Designing a nanobody against a Flavobacteriales DinB family protein

The starting design is a 125-residue nanobody that sits against a helix and nearby loops of a DinB family protein from Flavobacteriales. Structures and effects on binding all come from computer predictions, so treat them as plausible estimates that nobody has measured.

Target: MPLLQQIEFLEKVIPSANKINLSVSDKRVDWHIDHSLKVIIYTSKALIASNPEDYKWKFNKWRFIIFIKGSFPRGKAKAPKRVTPKEIITTTEIQEQLAEAKELVINLKNLPKKSNFEHPIFGMLKRDKSITFIGMHTQHHINIINDILKV

Starting nanobody: QVQLQESGGGLVQPGGSLRLSCAASGLTLRIPLMGWFRQAPGKEREFVAMISIKSGSTDYADSVKGRFTISRDNGKNTVYLQMDSLKPEDTAVYYCAADTGKEPPDTGTNELDSWGQGTQVTVSS

Numbering runs sequentially along each chain, with no antibody scheme. The nanobody's Leu33 in CDR1, its CDR2 and its framework Phe37 and Phe47 cover a hydrophobic stretch of the target: loop residues Trp57 and Phe59, and helix residues Phe64, Ile65 and Ile68. CDR3 meets the target's Asn60, Lys61, Trp62, Lys76, Ala77 and Ile121. Every mutation is in the nanobody, and each mutant is compared with the parent sequence, meaning the best design so far.

1. The first mutant combines Ser52 to Asn in CDR2 with Lys102 to Glu in CDR3. Ser52 only grazes the target's Phe64 and Ile68, and Lys102 has no steady partner. The pair ranks far lower. No reliable binding pose emerges, and the sparse original contacts don't explain why or show which mutation is responsible.

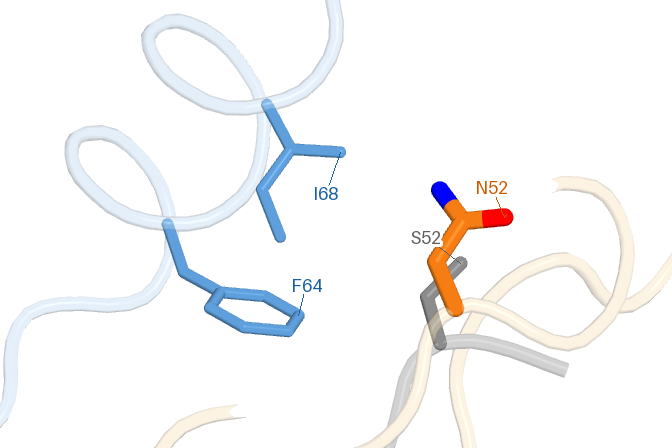
Ser52 to Asn near the target's Phe64 and Ile68, with the old side chain in gray, the new one in orange and target residues in blue. Only one of the repeated predictions is pictured each time, with dashes for its possible hydrogen bonds; the text follows the consensus of the predictions, so the two can differ.

2. Asp106 in CDR3 rests against the target's Lys76 and Ala77, and here the mutation is Asp106 to Ser. The ranking is essentially unchanged, so Asp stays. Serine keeps the Ala77 contact and hydrogen bonds to the Lys76 backbone, suggesting that the aspartate's charge contributes little here.

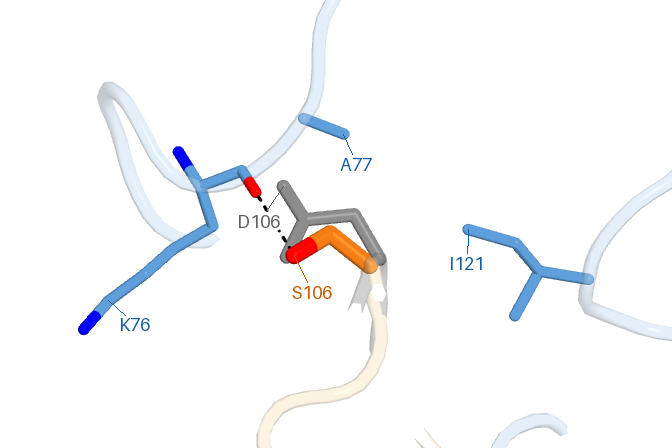
Asp106 to Ser beside the target's Lys76, Ala77 and Ile121.

3. Gly108 to Trp puts a large ring at a CDR3 position with no lasting target contact. This is predicted to stabilize the complex, and the mutant becomes the parent sequence. The tryptophan nestles among the target's Trp62, Pro73, Lys76, Ala77 and Ile121 and hydrogen bonds to the Lys76 backbone. Nearby, the nanobody's Pro105 loosens from Trp62, while its Asn110 gains a bond to that residue's backbone. The indole probably fills a largely nonpolar hollow that glycine leaves empty.

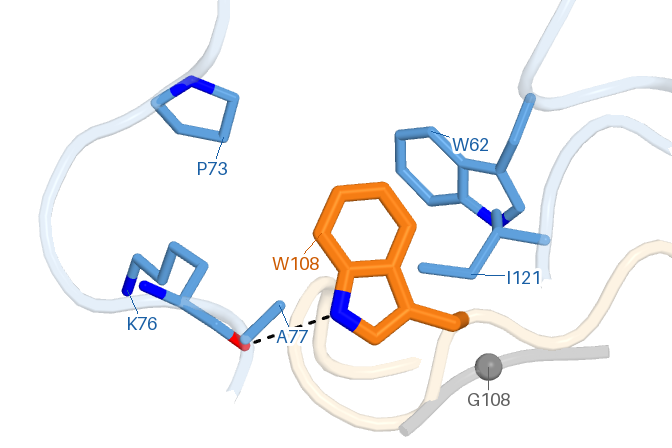
Gly108 to Trp among the target's Trp62, Pro73, Lys76, Ala77 and Ile121.

4. Next come Leu33 to Phe and Asp99 to Ser. Leu33 lies against the target's Lys61, Phe64 and Ile65, while Asp99 in CDR3 forms a salt bridge with that same lysine. The mutant falls far below the parent sequence. With no dependable pose to inspect, crowding by the ring and loss of the charge pair are both possible causes.

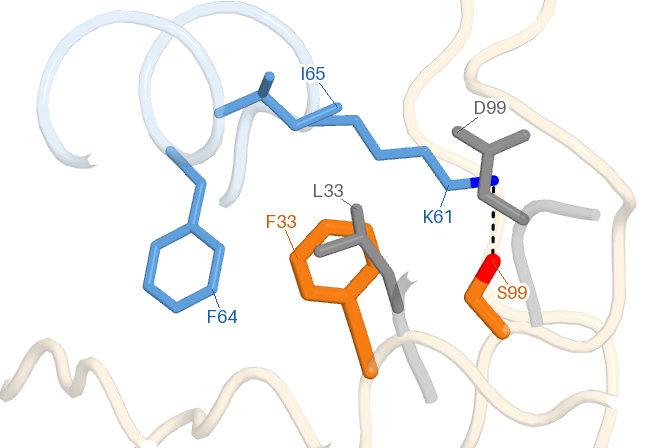
Leu33 to Phe and Asp99 to Ser, with the target's Lys61, Phe64 and Ile65.

5. Ser57 to Ala is paired with Trp108 to Gly. Ser57 in CDR2 touches the target's Ile68, and Trp108 occupies the hollow by Trp62 and Pro73. Together they are predicted to destabilize the complex. Alanine still reaches Ile68, but glycine keeps none of the tryptophan's contacts, making the emptied hollow the likelier cause.

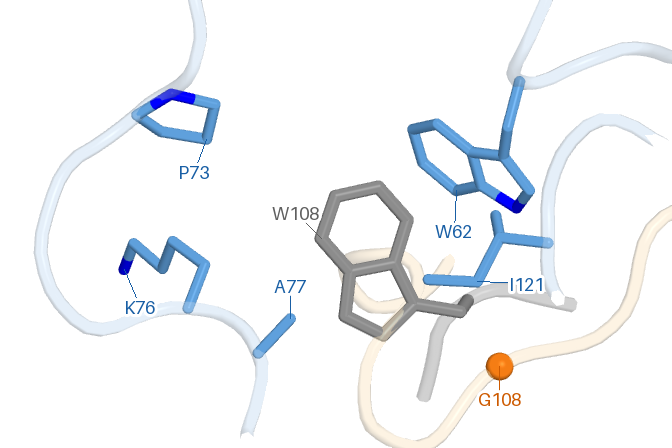
Trp108 to Gly, with the target's Trp62, Pro73, Lys76, Ala77 and Ile121.

6. Trp108 to Gly now comes with Asp106 to Glu. In the parent sequence, Trp108 fills its hollow and Asp106 just brushes the target's Lys76. This mutant ranks lower. Glutamate gets no better hold on Lys76, glycine only skims Trp62, and the nanobody's Asn110 loses its bond to the target's Ile121 backbone. Again, the missing ring probably explains most of the drop.

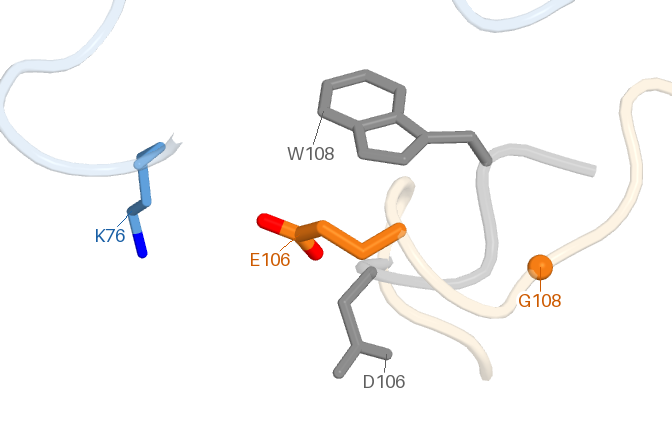
Trp108 to Gly and Asp106 to Glu near the target's Lys76, with the old binder overlaid on the new pose.

7. Two CDR3 mutations follow, Asp99 to Gln and Pro105 to Met. Asp99 pairs with the target's Lys61, and Pro105 makes only glancing contact with Trp62. The prediction is a strongly destabilized complex. Methionine reaches the target's Trp62 and Ile66, but glutamine offers Lys61 only a neutral hydrogen bond, and Asn110 again lets go of Ile121. Losing the salt bridge may outweigh the added packing, though methionine could also be a poor fit.

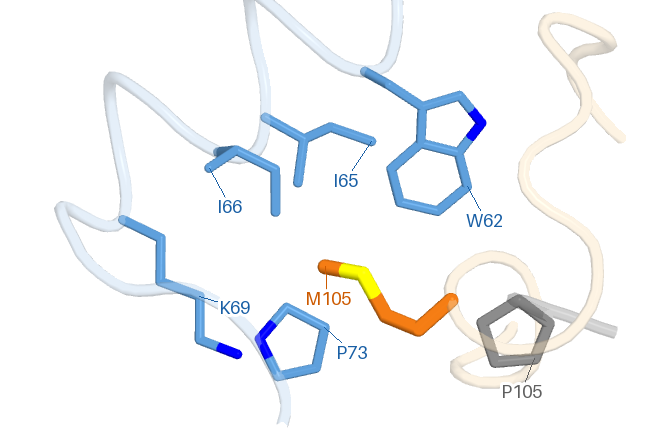
Pro105 to Met, with the target's Trp62, Ile65, Ile66, Lys69 and Pro73.

8. This mutant carries Ser52 to His and Pro105 to Val. Ser52 now touches the target's Phe64, while Pro105 sits at the edge of Trp62. It ranks higher, and both mutations join the parent sequence. Histidine spans the target's Phe64 and Ile68, and valine leans on Trp62 and Lys76. A flat ring and a compact branched side chain plausibly cover these surfaces better, but the credit can't be divided between them.

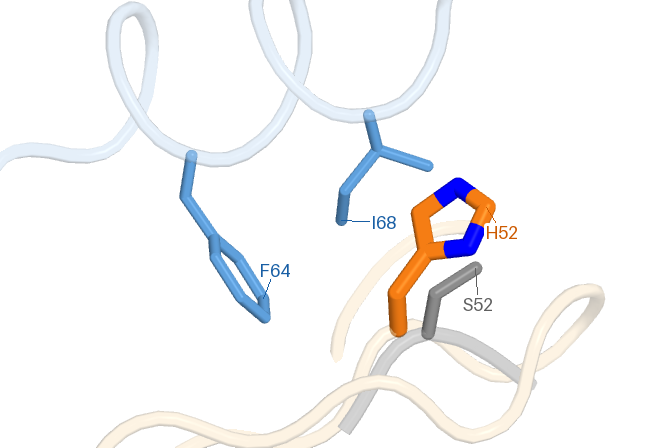
Ser52 to His beside the target's Phe64 and Ile68.

9. Ile51 to Leu in CDR2 is combined with Asp99 to Ser. Ile51 hardly meets the target's Phe64, whereas Asp99 holds the salt bridge to Lys61. The result is a lower rank. Leucine is just as peripheral as isoleucine, and serine nearly loses touch with Lys61. The nanobody's Glu103 pairs with the lysine instead, which may soften the loss without making up for it.

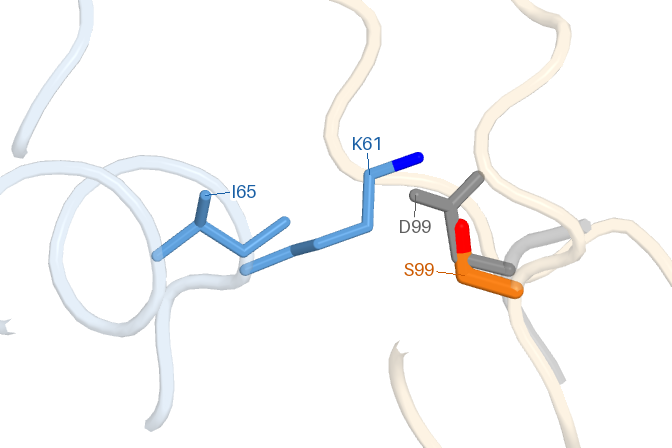
Asp99 to Ser near the target's Lys61 and Ile65.

10. Asp59 to Met alters a CDR2 residue lying against the target's Trp57, Phe59 and Phe64. Predicted stability stays about level, and the mutation is not kept. Methionine touches the same aromatic rings, while the nanobody's Glu111 loses a backbone hydrogen bond to the target's Lys61. Evidently the acid is dispensable, but a greasier side chain is no automatic gain.

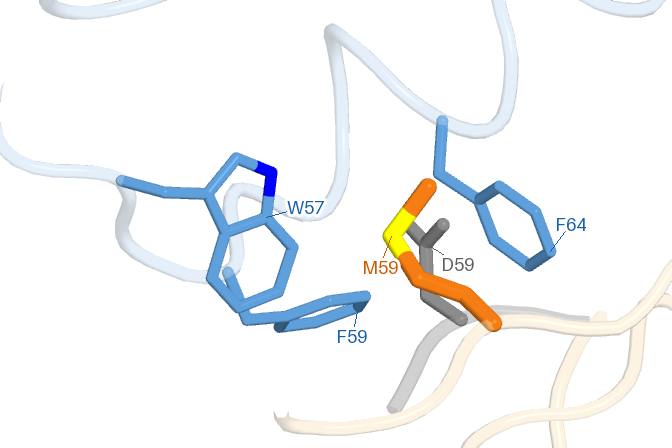
Asp59 to Met against the target's Trp57, Phe59 and Phe64.

11. Leu33 to Arg, on its own, replaces the leucine that contacts the target's Lys61, Phe64 and Ile65. It is predicted to destabilize the complex severely. The nanobody finds no convincing placement, probably because a long, positive side chain suits neither the hydrophobic helix face nor the neighboring lysine.

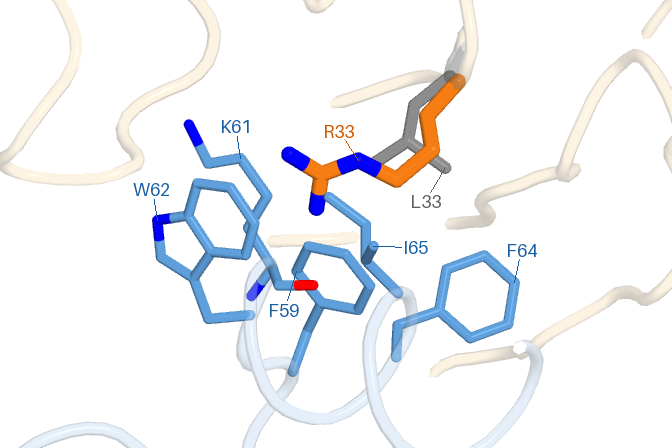
Leu33 to Arg overlaid on the earlier design's pose, with the target's Phe59, Lys61, Trp62, Phe64 and Ile65.

12. Here Trp108 to Gly accompanies Asp113 to Glu. Trp108 by now touches the target's Ile66 as well as the rest of its hollow, while Asp113 in CDR3 has no regular contact. The ranking drops sharply. Neither new residue engages the target, and the nanobody adopts a different pose. That fits Trp108 acting as an anchor, although Glu113 could contribute.

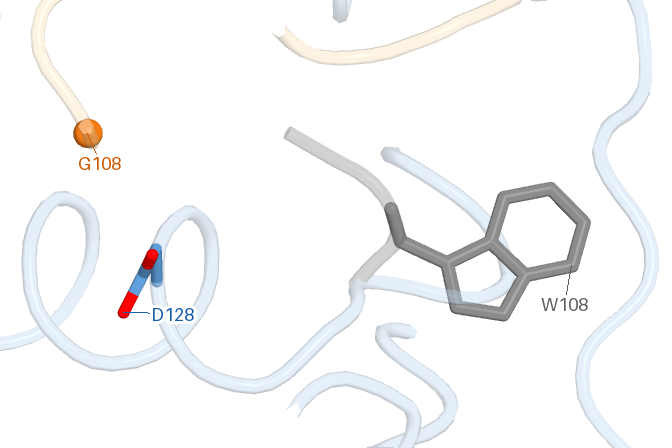
Trp108 to Gly, with the target's Asp128 and the old binder overlaid on the new pose.

13. Leu33 to Lys is tried with Ser55 to Asp. Leu33 sits on the target's Lys61, Phe64 and Ile65, and Ser55 in CDR2 lightly brushes Ile68. This pair ranks far below the parent sequence. The pose cannot be predicted with confidence. Lysine likely has the same problem as arginine, and an acid near Ile68 may add to it.

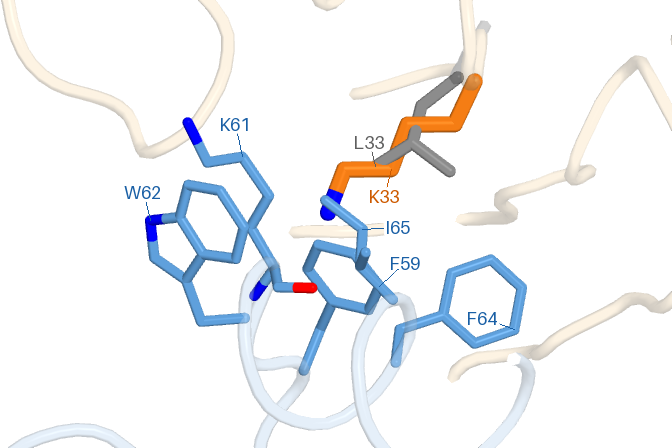
Leu33 to Lys overlaid on the earlier design's pose, with the target's Phe59, Lys61, Trp62, Phe64 and Ile65.

14. Asp59 to Thr goes in with Asp106 to Glu. Asp59 faces the target's Trp57, Phe59 and Phe64, and Asp106 touches Lys76 without a salt bridge. The combination is predicted to stabilize the complex and becomes the parent sequence. Threonine gives up Trp57 but keeps both phenylalanines, and the longer glutamate forms a salt bridge with Lys76. Either could explain the gain. Glu106 made no such bridge in mutant 6, so it may need Trp108 or Val105 nearby to position it.

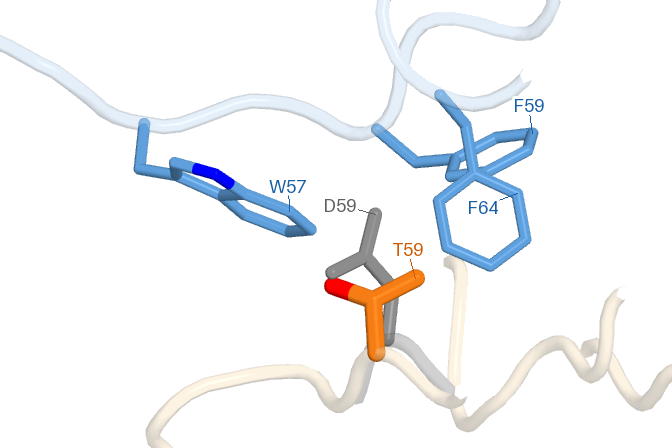
Asp59 to Thr, with the target's Trp57, Phe59 and Phe64.

15. Ser57 to Thr and Thr59 to Ile both enlarge CDR2 side chains. Ser57 contacts the target's Ile68, and Thr59 contacts its Phe59 and Phe64. The mutant ranks about the same, so neither is carried forward. Thr57 adds a contact with the target's Phe64 and Ile59 reaches its Trp57, but as with methionine, more hydrophobic bulk here seems to buy little.

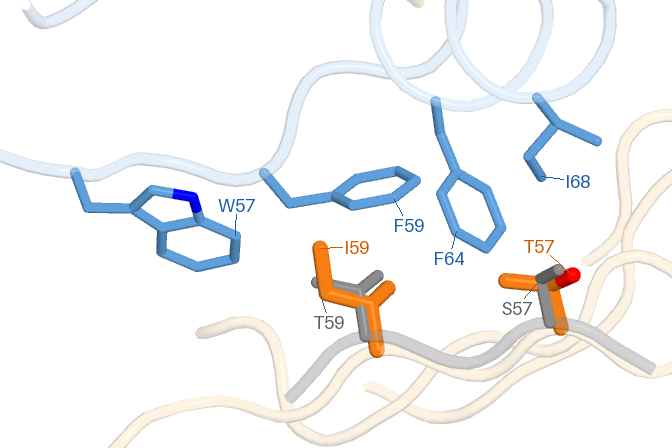
Thr59 to Ile and Ser57 to Thr, with the target's Trp57, Phe59, Phe64 and Ile68.

The best design overall is mutant 14, which ranks far above the start and has a confidently predicted interface. It carries Ser52 to His, Asp59 to Thr, Pro105 to Val, Asp106 to Glu and Gly108 to Trp.

Final nanobody: QVQLQESGGGLVQPGGSLRLSCAASGLTLRIPLMGWFRQAPGKEREFVAMIHIKSGSTTYADSVKGRFTISRDNGKNTVYLQMDSLKPEDTAVYYCAADTGKEPVETWTNELDSWGQGTQVTVSS

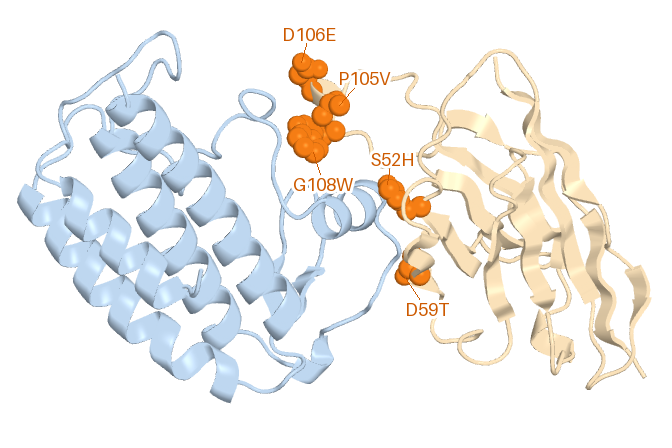
The whole final complex, with the target in pale blue, the binder in pale orange and side chains that differ from the start as orange spheres.

So what does this target want? The predictions favor a large aromatic at nanobody position 108, filling the hollow formed by the target's Trp62, Ile66, Pro73, Lys76, Ala77 and Ile121. Tryptophan there is the only gain traced to a single mutation. They also favor keeping Leu33 against the target's Phe64 and Ile65, and Asp99 paired with its Lys61, although Asp99 is never changed alone.

Around that core, the favored nanobody has His52 over the target's Phe64 and Ile68, Val105 on Trp62, Glu106 reaching Lys76 and Thr59 by the phenylalanines, all supported only in pairs. Its Phe47 and Met50 cover the target's aromatic patch, and Thr109 and Asn110 supply backbone hydrogen bonds, but these go untested. Nanobody positions 57 and 59 look fairly tolerant, with no predicted reward for extra hydrophobic bulk. The things to avoid are a positive charge or possibly a bulky ring at 33, a neutral residue at 99, and an empty hollow at 108.